A proline set in a helix, its ring within reach of several binder side chains at once, marked the site studied here on 4,5:9,10-diseco-3-hydroxy-5,9,17-trioxoandrosta-1(10),2-diene-4-oate hydrolase. The binder was a nanobody (VHH), numbered sequentially along its chain. Every structure and outcome below was computed, with no affinity measurement behind it.

Target sequence: MSNYADALAGWLDKIALTHPHILGLSWGSSLALEFYRRYPDIHLSLILASAYAGWKGSLPPDEVATRLENILASVNLPLEEVVESWLSILSRPLPGELIHELTTIWGDNSGRSHPGGFRAMAYSMAEADLRDVLPQIQIPTLLLYGELDQRSPLKVANDLLRLIPLAKLAIIPQAGHLANAEAPEEFNRHVRRFLRSVSGYG

Starting nanobody: QVQLVESGGGLVQPGGSLRLSCAASGFTFIILPTNWYRQVPGQGLEWVTSIFDDGSTYYADSVKGRFTVSRDNPKSTVSLQMNSLKPEDTGVYYCMAAGQSRTGFSHWGQGTQVTVSS

In silico complex, binder last:
């Protein structure tokens, strides 16, 4: 986790982007939390979409163990089965072209293509407990979740909400774990409204 | 109705000590994650320390080694022992208890003034 956060900070410095708004989605939200821990003065605001405070920090131990076993076992499954299992957790249908794009992305980043990196990432998330970062966040924060999200359920959203003092929670009705893909207009509307409020526009 | 009440603030000279307390009226809250924040003059709200339900403690770098957060089981309170106080520690100290995760509520106190001055 920390190596990725340091790499992100180095990249932002090289492109001279100071005080950005940072959005993290799902696993990316845990990286965003680690990035905040290491570089708390960079961020102007934070958007945590379908977020966890790591699996250890947000889920019961038996659920963490089950998820870890399942994701490691997926290395041995046909790509089609892996993709179908991820699509089954969505609550809205996606356009076929988008499904094709997601299938390519998952295939390119699967444990079959990159087994060492995939295992390292899976263990890193399963062992992560980022709950200590949450009360330290002193910047405007949007928590953005699909109502029917089975991987980041409302209990997890409320765990983050109760610990981040400046957080606001938005729930997208009838959307699942990939709310940005399942309900892009609603997702973007919440993001724009939040960013406008941070800028002091209104 | 849950209310948090901070106490123990006051005026102290540099190098002195104070002990702040945070208690809930209407229920025992010592199993909830509890956080201390301070409002320093001319600055925003600053996180000071956290104590989690499993007893884990975390401190801002500016107070590490000088401040200790703890639970007082006989009194069902969370305490903040502040030693080696500096003028920079001056501010209004708030406790916040993270409510039950089902609702996402957090509970805030009204604050207690700490002034470190010669």
């Amino acid at each position: 986790m920390s190596n990725y956060a340091d790499a992100l900070a180095g990249w932002l410095d090289k492109i001279a982007l100071t005080h950005p708004h940072i959005l993290g989605l799902s696993w990316g939200s845990s990286l965003a939390l680690e990035f905040y821990r290491r570089y708390p003065d960079i961020h102007l605001s934070l958007i945590l979409a379908s977020a966890y405070a790591g699996w250890k920090g947000s889920l019961p131990p038996d659920e963490v163990a089950t998820r870890l076993e399942n994701i490691l076992a997926s290395v041995n499954l046909p790509l089609e089965e892996v993709v179908e299992s991820w699509l089954s957790i969505l609550s809205r249908p996606l356009p076929g072209e988008l499904i094709h794009e997601l299938t390519t992305i998952w295939g390119d980043n699967s444990g079959r293509s990159h087994p060492g990196g995939f295992r390292a990432m899976a263990y890193s998330m399963a062992e992560a407990d980022l709950r200590d970062v949450l009360p330290q966040i002193q910047i405007p924060t949007l928590l953005l979740y699909g109502e029917l999200d089975q991987r980041s359920p409302l209990k997890v959203a409320n765990d983050l909400l109760r610990l981040i003092p400046l957080a606001k929670l938005a729930i997208i009705p009838q959307a699942g774990h990939l709310a940005n893909a399942e309900a892009p207009e609603e997702f973007n509307r919440h993001v724009r409204r939040f960013l406008r409020s941070v800028s002091g526009y209104g | 109705q849950v209310q948090l009440v901070e106490s123990g603030g006051g005026l102290v000279q540099p190098g002195g000590s104070l002990r702040l307390s945070c208690a809930a009226s209407g229920f025992t809250f010592i199993i909830l994650p509890t956080n201390w924040y301070r409002q320093v003059p001319g600055q925003g709200l600053e996180w000071v320390t956290s104590i989690f339900d499993d007893g884990s403690t975390y401190y801002a770098d500016s107070v590490k080694g000088r401040f200790t957060v703890s639970r007082d089981n006989p009194k069902s309170t969370v305490s903040l022992q502040m030693n080696s106080l500096k003028p920079e520690d001056t501010g209004v100290y708030y406790c916040m208890a993270a409510g039950q995760s089902r609702t996402g509520f957090s509970h805030w106190g009204q604050g207690t003034q700490v002034t470190v001055s010669s």

The proline was the target's P135. The nanobody's N35, W47 and F52 lay against it, Y37 hydrogen-bonded to its backbone, and Y58 rested on the target's D132 nearby. CDR3 ran along a second helix, bearing the target's N158, D159, R162 and L163, while the nanobody's Y37 and W108 met the target's P165 in the loop beyond. Each round made one replacement in the baseline, the best design up to that point.

The first round tried S106M in CDR3, where the serine only grazed the target's R162. The binder with S106M was predicted to be a stronger hit than the starting design. The methionine lay across the target's R162, L163, I164 and P165. A long, flexible, nonpolar side chain probably suited this patch because it could cover hydrophobic surface beyond the reach of serine. S106M entered the baseline.

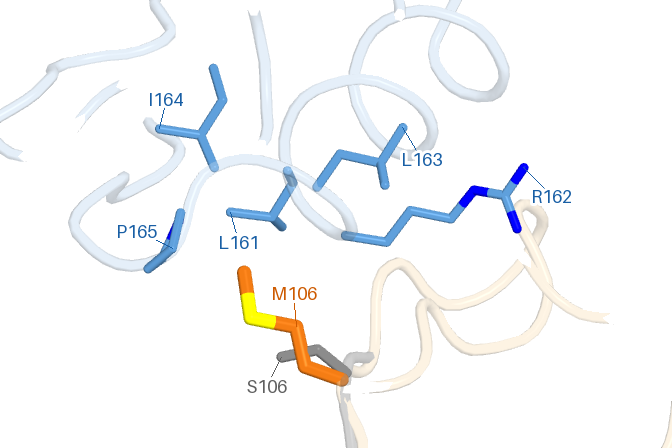
S106M beside the target's R162, L163, I164 and P165, with the old side chain gray, the new one orange and target residues blue. In every panel, a dashed line is a polar contact in that particular model; a bond that most other predictions lack is treated as absent in the text.

Next came Y58T in CDR2, where the tyrosine rested on the target's D132. As a result of Y58T, much of the predicted affinity was lost. No reliable placement emerged for the variant. Threonine keeps a hydroxyl but is far shorter and has no ring, so it may have left D132 uncovered. The baseline kept its tyrosine.

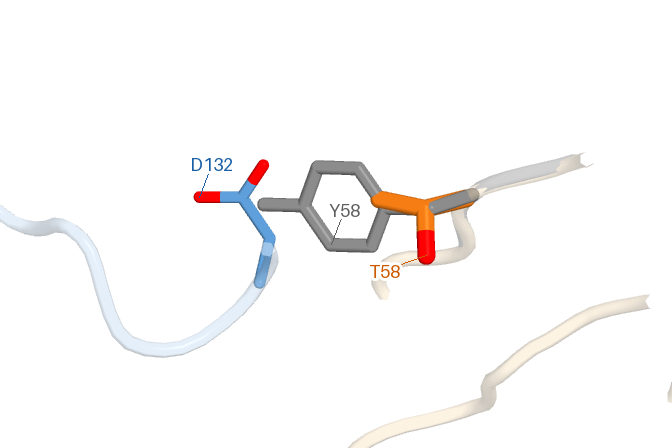
Y58T laid onto the earlier pose, with the target's D132.

G99I altered a CDR3 glycine whose backbone hydrogen-bonded to the target's R162. Carrying G99I, the binder formed a far weaker predicted interaction than the baseline did, and it could not be positioned with confidence. Glycine can adopt backbone angles that are costly for other residues, so a branched isoleucine may have bent the loop away from that bond. G99 stayed.

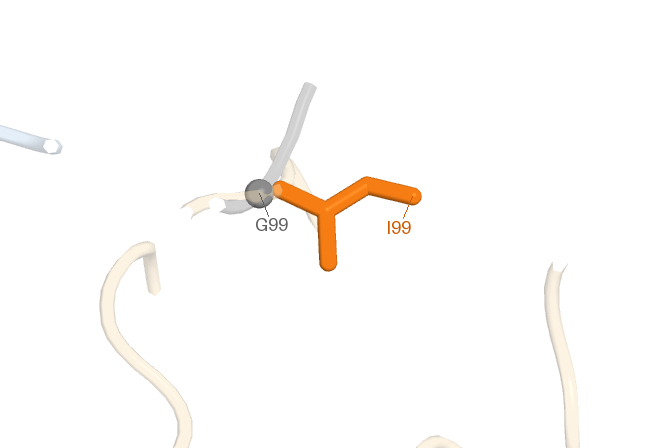
G99I laid onto the earlier pose, with no target residue near enough to draw.

R102T replaced a CDR3 arginine that used its backbone to hydrogen-bond to the target's N158. With R102T, the model suggested, the binder might well bind just as before. Threonine made the same backbone bond, which implied that the long, charged arginine side chain had been adding little. The baseline was left unchanged.

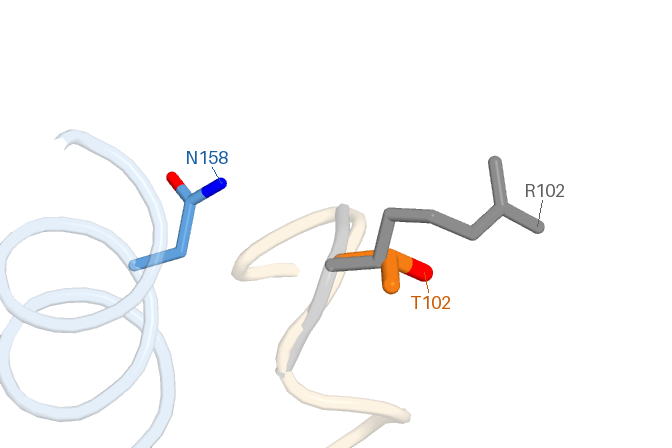
R102T next to the target's N158.

R102H revisited that arginine and its backbone bond to the target's N158. The binder with R102H was a stronger predicted hit than the baseline. Histidine kept the bond, lay against the target's K155, hydrogen-bonded to the K155 backbone, and engaged D159 through both its own backbone and its side chain. Elsewhere, the nanobody's W47 gained contact with the target's Q138, while S101 gave up a backbone bond to N158. The compact ring, able to donate and accept hydrogen bonds, apparently fitted this polar stretch better than arginine or threonine. The baseline became S106M/R102H.

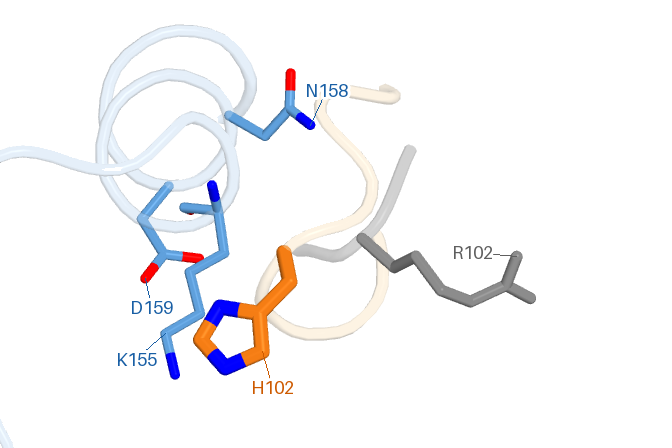
R102H among the target's K155, N158 and D159.

The following round tested Q100Y, at a CDR3 glutamine that just brushed the target's R162. As a result of Q100Y, computed affinity fell steeply. The tyrosine did settle against R162, but the nanobody's H102 lost its packing on K155 and its backbone bond to D159, and W47 lost a backbone bond to Q138. Accommodating the ring probably shifted the binder, trading established contacts for a less useful one. The replacement was dropped.

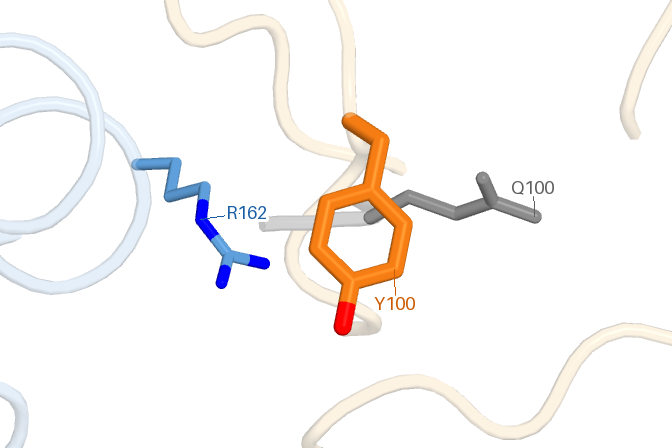
Q100Y beside the target's R162.

Y58L returned to the tyrosine lying on the target's D132. Carrying Y58L, the binder was predicted to interact far more weakly than the baseline. The modelling gave no trustworthy complex. Leucine offers nonpolar bulk without the flat ring or hydroxyl, so greasiness alone seemed a poor match for a spot beside an aspartate. Y58 was retained.

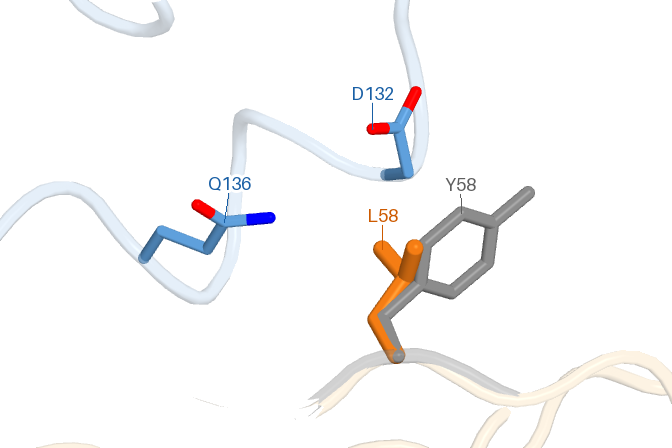
Y58L laid onto the earlier pose, with the target's D132 and Q136.

G104L put a side chain on a CDR3 glycine in light contact with the target's N158, L161 and R162. With G104L, the binder was expected to bind far less avidly, and its position on the target became uncertain. The loop passed close to the helix here, and leucine may have crowded it or prevented a turn that needed glycine. The baseline stood.

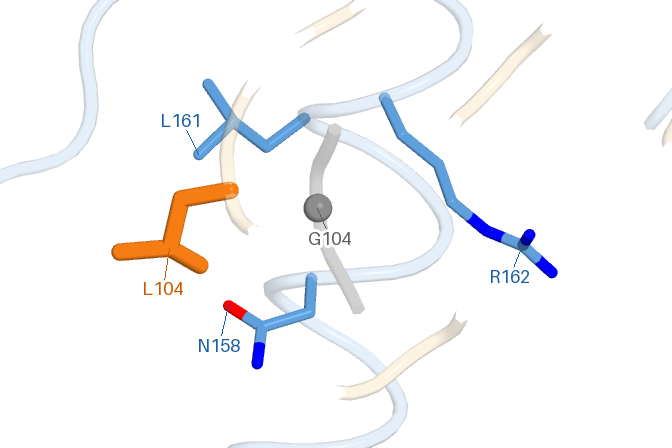
G104L near the target's N158, L161 and R162.

T103Y changed the neighboring threonine, which skimmed the target's N158. The binder with T103Y came out as a far weaker hit in the prediction. Tyrosine touched N158 no more firmly. The nanobody's P33 and S101 picked up packing on L163 and R162 respectively, but W47 lost its packing on Q138, and H102 again lost its packing on K155 and its backbone bond to D159. The extra bulk seemed to unsettle the loop without finding a surface of its own, and it was not kept.

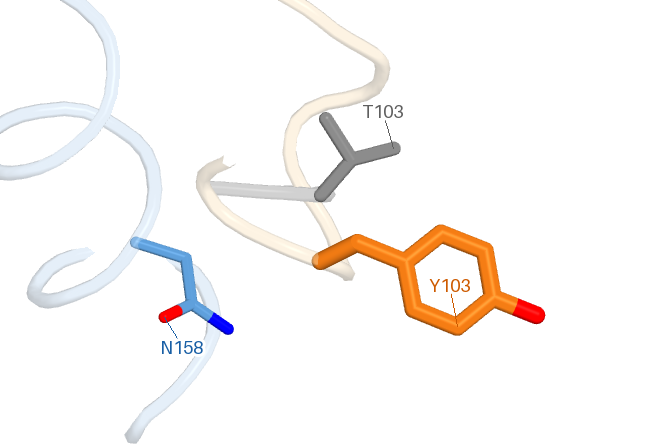
T103Y beside the target's N158.

F52W enlarged the CDR2 phenylalanine that sat on the target's R131, D132 and P135. As a result of F52W, predicted affinity dropped sharply, and no dependable binding arrangement was found. Both residues are aromatic, but the double ring of tryptophan was perhaps too large for a space that phenylalanine already filled. F52 remained.

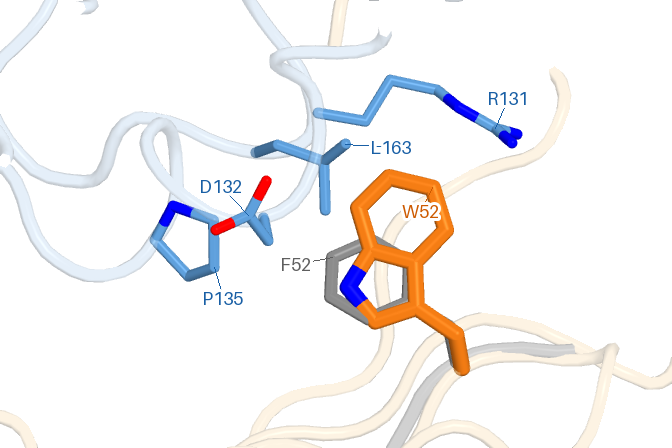
F52W laid onto the earlier pose, with the target's R131, D132, P135 and L163.

S101V replaced a CDR3 serine that by then only lightly touched the target's D159 and R162. Carrying S101V, the binder formed a modelled interaction that was weaker than the baseline's. Valine reached the target's K155, and the nanobody's P33 gained contact with L163, but H102 lost its bonds to D159 and M106 slipped off L163. A branched, nonpolar residue probably nudged its neighbors out of their better positions. The serine was kept.

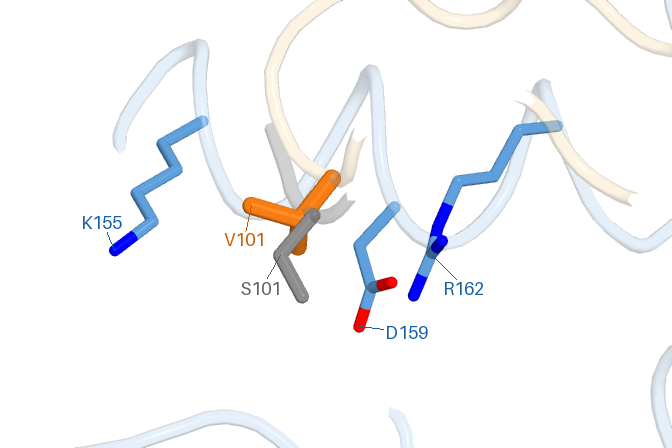
S101V with the target's K155, D159 and R162.

G104Q tried a polar side chain at the glycine skirting the target's N158, L161 and R162. With G104Q, the binder was predicted to bind much less avidly. Glutamine made no lasting contact with the target, and the nanobody's H102 lost its packing on K155 and its backbone bonds to N158 and D159. Since leucine had also fared badly, size or loop shape seemed to matter more than polarity. The baseline did not change.

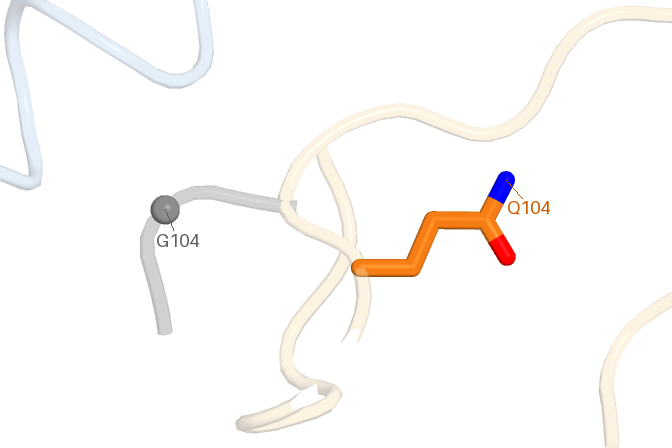
G104Q, with the old binder laid onto the new pose and no target residue near enough to draw.

N35Y altered the CDR1 asparagine that pressed against the target's P135. The binder with N35Y was a far weaker computed hit than the baseline, with no convincing pose. Aromatic rings often stack well on proline, but the nanobody's Y37, W47 and F52 already surrounded this one, and there was probably no room for another. N35 stayed in place.

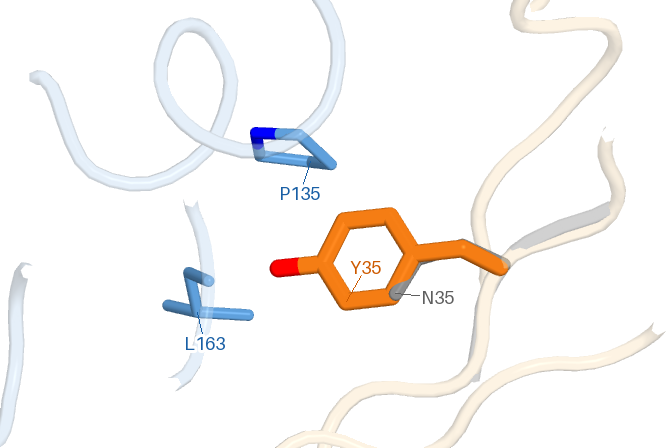
N35Y laid onto the earlier pose, with the target's P135 and L163.

G104W brought the largest side chain to the glycine that grazed the target's N158, L161 and R162. As a result of G104W, a large part of the predicted affinity was lost. The nanobody took a different pose, in which the tryptophan lay against the target's P140, L166, A167, K168, F194, S197 and Y201 and hydrogen-bonded to S197. As with leucine and glutamine, the original arrangement seemed unable to take a large side chain here, and good local packing elsewhere did not compensate. The glycine was retained.

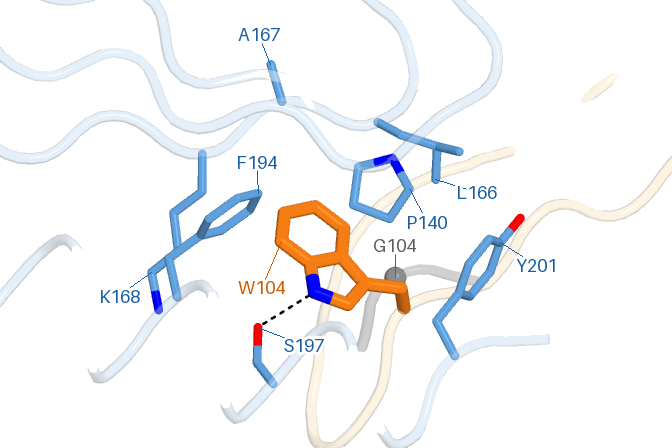
G104W among the target's P140, L166, A167, K168, F194, S197 and Y201, with the old binder laid onto the new pose.

G99Y went back to the glycine whose backbone bonded to the target's R162. Carrying G99Y, the binder had a far weaker predicted interaction than the baseline, and its placement was unresolved. Tyrosine and isoleucine differ greatly in shape, so their shared result pointed to a need for glycine's small size or backbone freedom. G99Y was set aside.

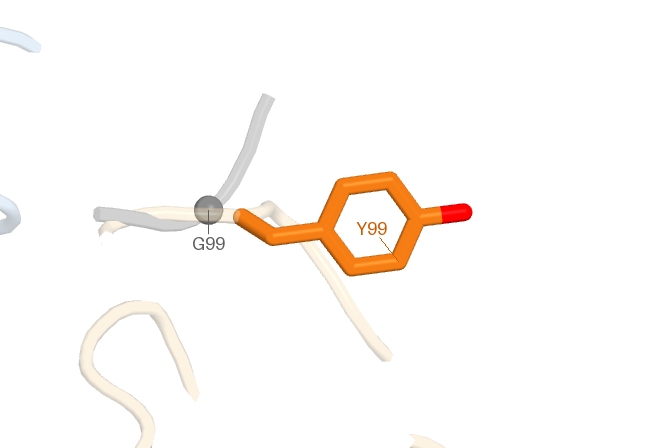
G99Y laid onto the earlier pose, with no target residue near enough to draw.

Y58N offered a small amide in place of the tyrosine resting on the target's D132. With Y58N, the binder was expected to bind far less avidly, and again no secure pose appeared. Threonine, leucine and asparagine spanned polar and nonpolar chemistry, but all lacked the reach and flat face of tyrosine, which was probably what this position needed. The baseline kept Y58.

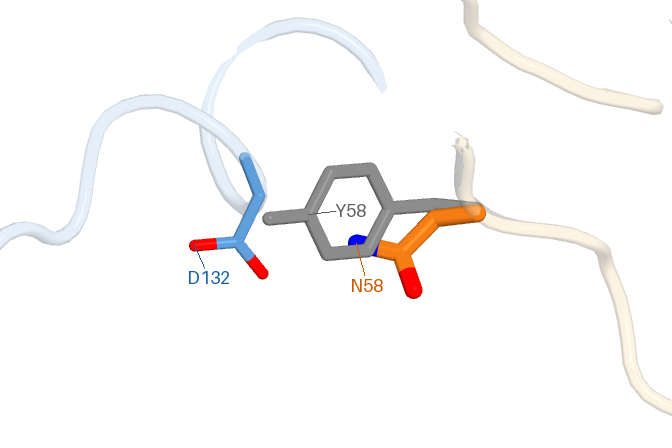
Y58N laid onto the earlier pose, with the target's D132.

The best design overall was S106M/R102H, predicted to bind far better than the starting nanobody and modelled with a confident interface.

Final nanobody: QVQLVESGGGLVQPGGSLRLSCAASGFTFIILPTNWYRQVPGQGLEWVTSIFDDGSTYYADSVKGRFTVSRDNPKSTVSLQMNSLKPEDTGVYYCMAAGQSHTGFMHWGQGTQVTVSS

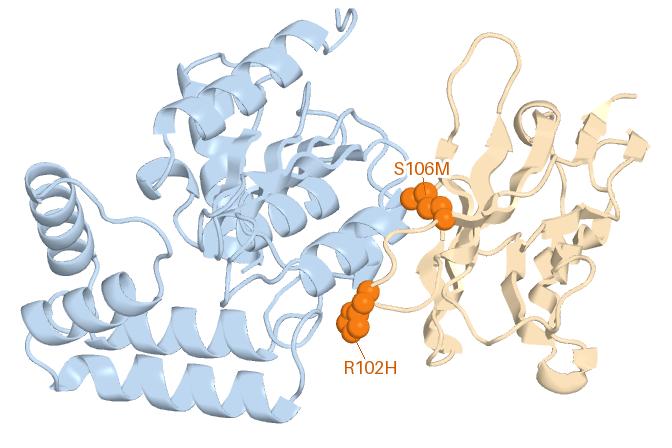
The final complex, with the target pale blue, the binder pale orange and the side chains from S106M/R102H as orange spheres.

For this target, the predictions favored keeping the close fit around the proline. That meant a compact N35 and a single ring at F52 against the target's P135, and tyrosine at binder position 58 over the target's D132. The nanobody's Y37, W47, A98 and W108 also carried the interface, although they were never varied.

Along the second helix, the predictions favored a long, nonpolar methionine at binder position 106, covering the target's R162 through P165, and a hydrogen-bonding histidine at 102, facing the target's K155, N158 and D159. They favored glycine at binder positions 99 and 104, and a small, polar serine at 101. They argued against shortening Y58, enlarging N35 or F52, or adding aromatic bulk at 100 or 103. A new contact in CDR3 was a poor trade whenever it came at the expense of the hold that H102 had on the target.